How does a small helical protein hold on to a surface where oily and charged side chains lie side by side? The target, an RloB domain-containing protein from Bacteroides, offers leucines and isoleucines interspersed with acids, bases and amides. Covering the nonpolar groups releases water, but any polar group buried along the way needs a new partner.

Target sequence: MNILIDEKEAIFIKKKIDSARETYKPESIKLLFIAEAPPEEVKRFFYYEEVKDNDWLYLAIVKALCENESYNIAKIRANKKKILQKLQQDGIYLMDLCPIPLRWGIIAELHKDNFMQRLENEKAIDKSITNIILIKTNVYDCLYRELKDKQYMVQDKRIPFPSSGQQKRFADMMKKALKAIEYIPNKGVKEIKELVY

The starting design is an 83-residue minibinder that meets this site with two helices.

Starting sequence: MKFEFDFSGLSEKNAQIARIVIAANPDDMLIEHDKYIERKKREGVSPEKVARLAEAKLEFLVARYKRNAQKIIRILEEKERAQ

The predicted pose of the binder on its target:
Amino acid sequence: MNILIDEKEAIFIKKKIDSARETYKPESIKLLFIAEAPPEEVKRFFYYEEVKDNDWLYLAIVKALCENESYNIAKIRANKKKILQKLQQDGIYLMDLCPIPLRWGIIAELHKDNFMQRLENEKAIDKSITNIILIKTNVYDCLYRELKDKQYMVQDKRIPFPSSGQQKRFADMMKKALKAIEYIPNKGVKEIKELVY
Amino acid sequence: MKFEFDFSGLSEKNAQIARIVIAANPDDMLIEHDKYIERKKREGVSPEKVARLAEAKLEFLVARYKRNAQKIIRILEEKERAQ
């Protein structure tokens, strides 16, 4: 079985993903999550309002920001658009190291220099970008040193992707990372807590 | 503007990977250039000086893009040699 995808398909996919992310981009980014790549099934992308099974990253981040693993998952899924808007209101944003899915044998680390260029361009127009949480061990290993050298406030321990079997460890490590940057929920996240009770 | 890169040191698969990775990144360059021009106009820079600054900025952005693309190719070449 030979799946050959050309550059035009990659650009098309990237444009769809970027458009969805831009819809929820804060005017001022107070907390930036950096993940590895959009999922191979793009309908499961963090910023797509349509809910699909295996939306692990979205659920895990919302639970961590709301400080309680026992929140109602069905309500978190049912209110995704409102929740994304409230994350935007509080300056919470997510970028990916690799701007397209990891199909075709692509190694996310190939995008390091281009990603750092994208991040520094955002920093040049939004000086508030300081607090960064790196998600997945390879993203941390790829970016941590350069981000620290450039004076970003980055969590100092690896955080795994919140896949099956890793959800509790993700939650524990994320709680510590949020505490270390002295994260305080603002109006948007406080309203999310009310939506998902 | 078209950019040519030498993929001849790569397998067909890795050459395709390189093309996809390189193609996925140029949009940021054009957006950065447009924003740079807008900022200089808001700062009150004369139209003649904006044109010169825009040209120099584009040359810088193009050079950086080419350097990043060449680095991607070298990384993949090194991985093939390690196999």

Every structure and outcome here is computed, and none rests on a binding measurement. Each trial is compared with the working design, the best so far, and mutations always refer to the binder.

What does D28L/E32Y/N68F do, trading polar side chains for bulky, uncharged ones?

Prediction: It comes out behind. On helix 1, binder L28 still touches target R118 but loses the salt bridge, while Y32 packs against target N121 and E122 without the old hydrogen bond to N121. On helix 2, F68 gives up the hydrogen bond to target N114. Contacts with target L110 and I107 also thin out. Packing seems a poor substitute for polar pairing here.

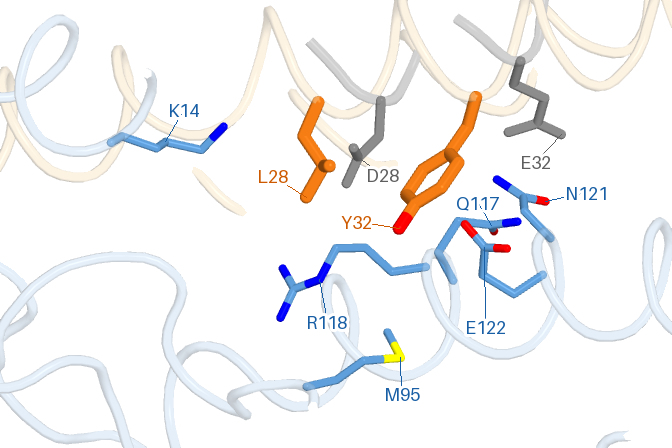
E32Y and D28L near target R118, N121 and E122, with old side chains gray, new ones orange and target residues blue. Here and below, any dashes link polar atoms that lie close in one sampled model; the text follows the consensus of the predictions, so the two can differ.

How does the binder fare with V21F/D27S/N68A?

Prediction: The effect is strongly negative, and no reliable bound pose emerges. In the working design, binder V21 nestles against target I106, L110 and H111, D27 grazes K14 and K15, and N68 hydrogen-bonds to N114. A phenyl ring may be too large for the valine's place, though the other mutations could share responsibility.

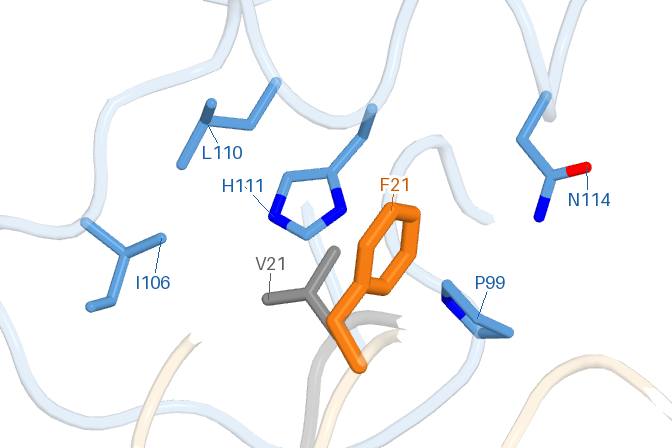
V21F with target I106, L110 and H111.

What happens with Q16E/R19Y/L76S, which touches both helices?

Prediction: This variant falls far behind, with no dependable placement on the target. Binder Q16 and R19 had rested on target L4 and E7, and L76 on L110. The mutations shift charge in the negative direction near target D6 and E7, and serine offers a leucine little nonpolar surface. Either change could be costly.

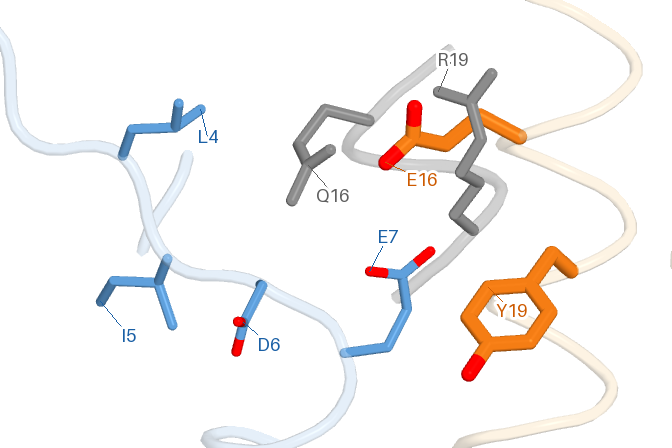
Q16E and R19Y, overlaid on the working design's pose, with target L4, D6 and E7.

Suppose helix 1 gains carbon and helix 2 an acid: what does Q16L/A24V/L76E give?

Prediction: It is expected to destabilize the complex severely, leaving the binding mode unresolved. Leucine at binder position 16 looks compatible with target L4. However, valine may crowd the spot where A24 meets target I100, and glutamate brings a charge to the former contact with target L110.

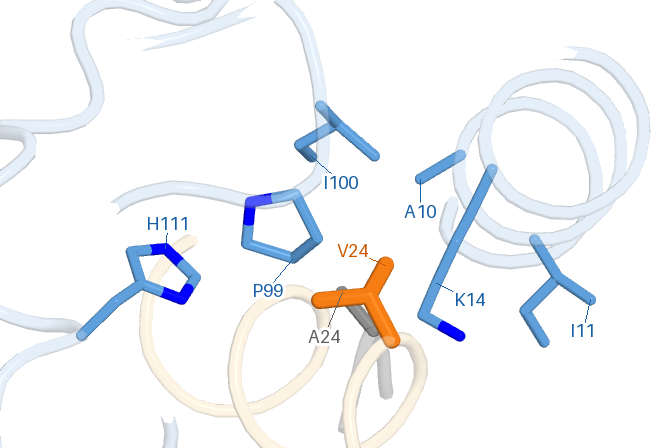
A24V among target I11, K14, P99 and I100.

Where does K13H/K71H/L76N leave the design?

Prediction: It lands far behind, again without a trustworthy pose. Binder K13 had no regular partner, but K71 formed a salt bridge with target D113, which a mostly neutral histidine would struggle to replace. Asparagine at 76 is close to leucine in size, yet is a polar neighbor for target L110.

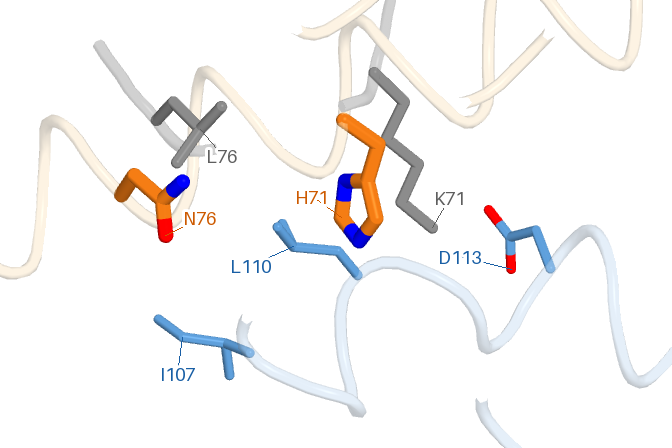
L76N and K71H, overlaid on the working design's pose, with target I107, L110 and D113.

What about R64K/N68H/L76I, where each residue keeps some of its chemistry?

Prediction: The effect is negative. Binder K64 retains the hydrogen bond to target Q117, H68 retains the one to N114 and adds packing on D113 and N114, and I76 still meets L110. Binder E32 gains a hydrogen bond to Q117, while K71 stops packing on D113. With so much preserved, the contacts do not readily explain the decline.

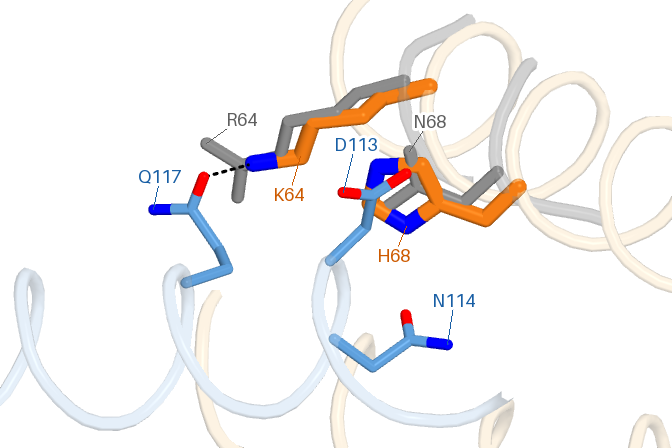
N68H and R64K beside target D113, N114 and Q117.

How does the complex respond to Q16L/R19Q/L76V?

Prediction: A large destabilization is computed, and no convincing pose is found. Glutamine removes the positive charge of binder R19 beside target E7, and valine shortens the reach from position 76 toward target L110. Together with the earlier variants, this suggests that 76 needs size as well as nonpolar character, although it never changes alone.

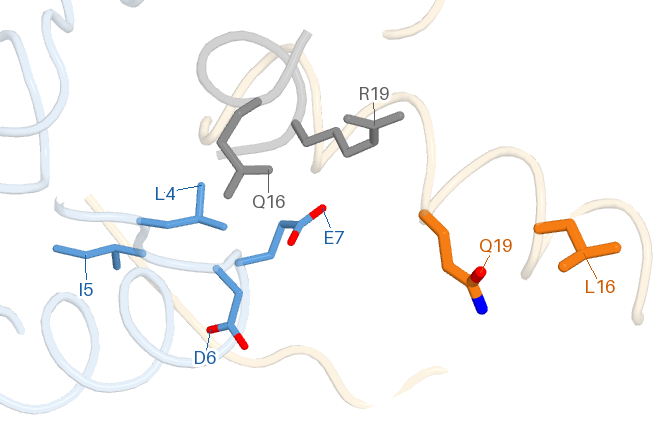
R19Q and Q16L, overlaid on the working design's pose, with target L4, D6 and E7.

What comes of reshuffling the aliphatic residues of helix 1 with I17L/I20V/V21I?

Prediction: It comes out far ahead and becomes the working design. Binder I17 only brushed the target, whereas L17 packs on L102. V20 lies against target I5 and D6, where I20 met D6 and W104. I21 keeps target L110 and H111 but lets go of I106, and binder I75 picks up target E109. Better shape matching is a plausible reason, with the credit belonging to the set.

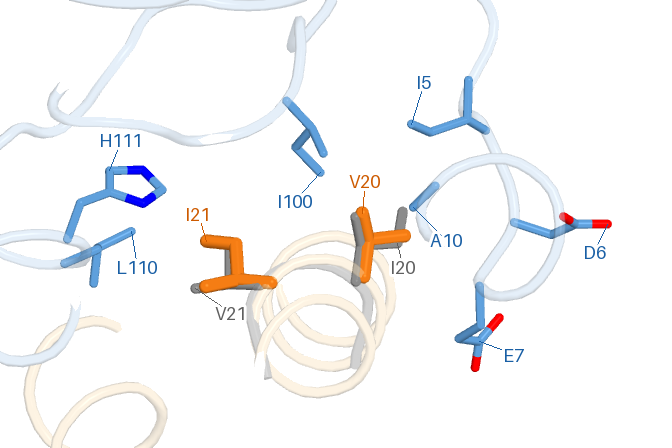
I20V and V21I with target I5, D6, L110 and H111.

On this new background, what does N25W/D28E/I75A bring?

Prediction: The variant comes out behind. Binder W25 packs on target N114, as the asparagine did. D28 had paired with both target K14 and R118; the longer E28 keeps K14 and hydrogen-bonds to N114 but leaves R118. A75 scarcely reaches target L110 and no longer meets E109. These losses, along with vanished contacts to target L4 and I100, probably outweigh the gains.

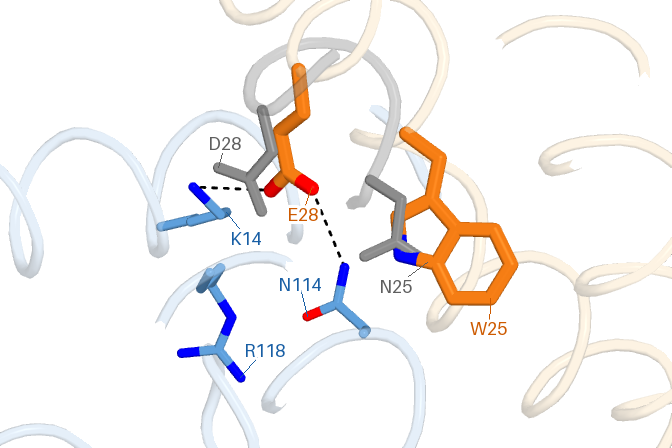
D28E and N25W near target K14, N114 and R118.

What follows when I21G/R64Q/L76A shortens side chains on both helices?

Prediction: The effect is heavily negative, with no well-defined complex. Binder I21 and L76 both covered target L110, and R64 hydrogen-bonded to target Q117. Glycine and alanine would leave much of that leucine uncovered, and glycine also tends to loosen a helix.

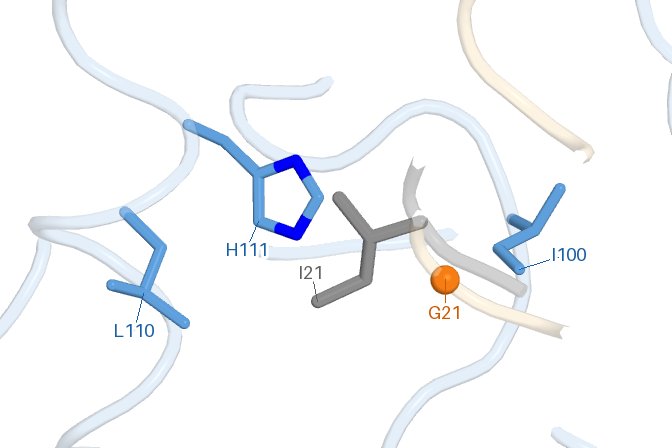
I21G with target I100, L110 and H111.

How does K13R/R19K/P26Q perform, exchanging basic residues and replacing a proline?

Prediction: It is expected to stabilize the complex greatly, and is carried forward as the working design. Binder R13 just skims target M1 and L4, K19 takes over the contact with E7, and Q26, like the proline, has no steady partner. Nearby, binder A24 and D27 now pack on target K14, with D27 forming a salt bridge, while binder K35 loses target I125 and N68 its hydrogen bond to N114. Removing proline may let the backbone settle differently, but no variant isolates that effect.

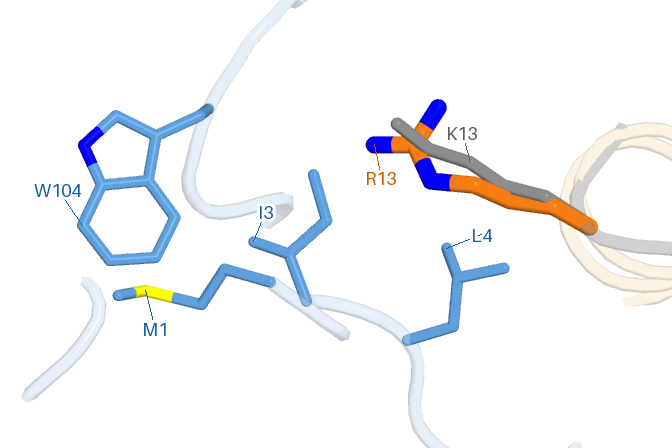
K13R near target M1, L4 and W104.

What is the result of A23P/A24E/K71D?

Prediction: It trails the working design by a wide margin. Binder A23 packed on target E7 and I11, but P23 hardly contacts E7 and may distort the helix. E24 gains a salt bridge to target K14 and contact with P99, while losing I100. D71 replaces the salt bridge to target D113 with like charges in close proximity. Binder K19 and D27 lose contacts too, so the new ion pair appears to be inadequate compensation.

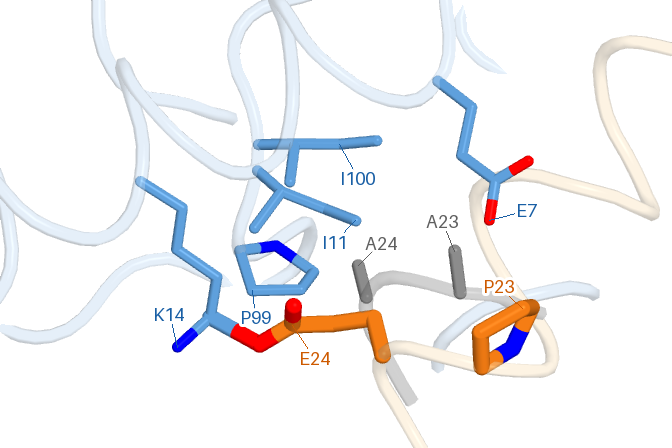
A24E and A23P with target E7, I11, K14 and I100.

What does R13K/Q16A/R52K do to the working design?

Prediction: The two come out about level, so the working design stays. Binder K13 packs on target W104, while A16 gives up the glutamine's packing on L4 and hydrogen bond to E7. Binder V20 loses target D6, and position 52 has no steady contact either way. Unless the changes cancel, neither R13 nor Q16 seems essential.

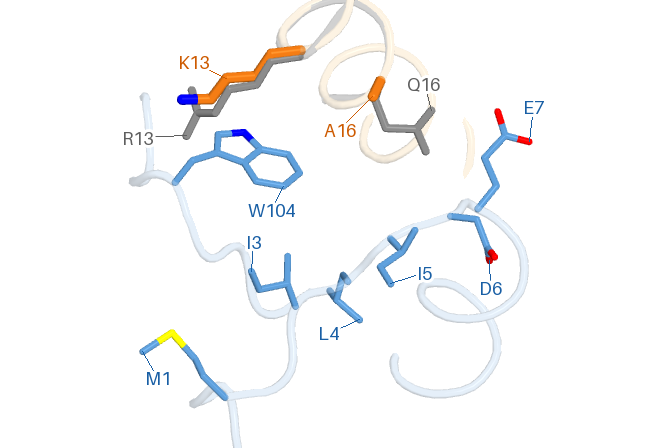
Q16A and R13K near target L4, E7 and W104.

And how does K35Q/R39Y/K79M compare?

Prediction: The effect is essentially neutral, and the mutations are not kept. Binder Q35 escapes a like-charge approach to target K25 but trades a salt bridge with E122 for a hydrogen bond to N121. Y39 packs on target I125, which arginine only grazed, and M79 meets I107 as lysine did. Binder N68 gains a hydrogen bond to target Q117. These outer positions appear to accept varied chemistry.

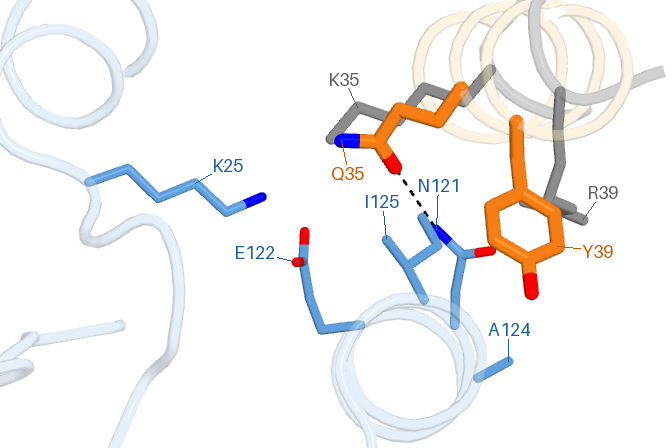
K35Q and R39Y with target K25, N121, E122 and I125.

What do the flexible side chains of N25M/I72M/I75K contribute?

Prediction: The set is expected to destabilize the complex. Binder M25 touches target N114 but loses the hydrogen bond, and M72 keeps the contact with L110. K75 exchanges packing on target E109 and L110 for a hydrogen bond to the E109 backbone and a salt bridge with D113. As with I75A, uncovering L110 may be the cost, although both variants also replace N25.

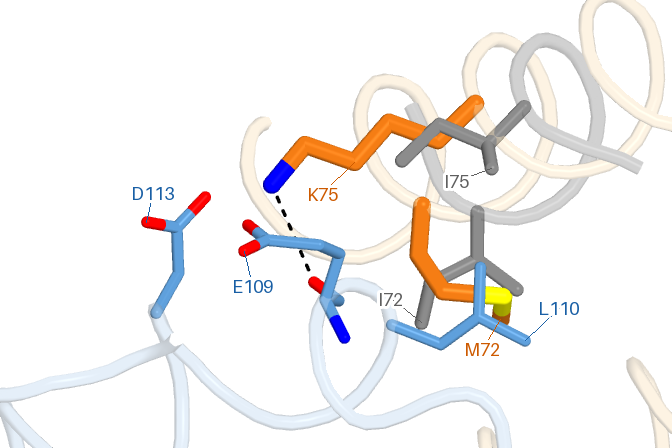
I75K and I72M beside target E109, L110 and D113.

The best design overall carries I17L/I20V/V21I and K13R/R19K/P26Q, all on helix 1. It comes out far ahead of the start in the prediction, with a confidently modelled interface.

Final sequence: MKFEFDFSGLSERNAQLAKVIIAANQDDMLIEHDKYIERKKREGVSPEKVARLAEAKLEFLVARYKRNAQKIIRILEEKERAQ

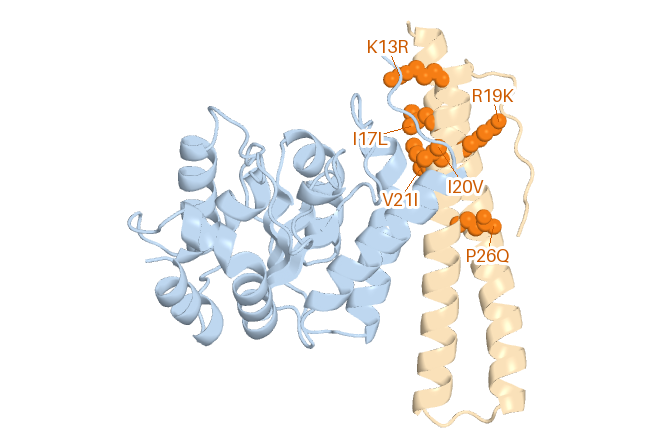
The final complex, with the target pale blue, the binder pale orange and side chains that differ from the start as orange spheres.

What, then, does this target want? The predictions favor an aliphatic cluster around target L110, formed by binder I21, I72, I75 and L76, with L17 reaching target L4 and L102 and valine at 20. They favor small residues at binder positions 23 and 24, where alanines lie against target I11 and I100.

Around that core, the favored design matches the target's polar groups. Binder D27 faces target K14 and K15, D28 pairs with K14 and R118, K71 pairs with D113, N25 hydrogen-bonds to N114, and K19 sits beside E7. Binder positions 13, 16, 35, 39 and 79 appear more forgiving.

Because mutations always come in groups, the cautions are inferences. The predictions disfavor shrinking the side chains around target L110 or making them polar, placing an aromatic ring at binder position 21 or proline at 23, setting an acid opposite target D113, and giving up polar partners for bulk alone.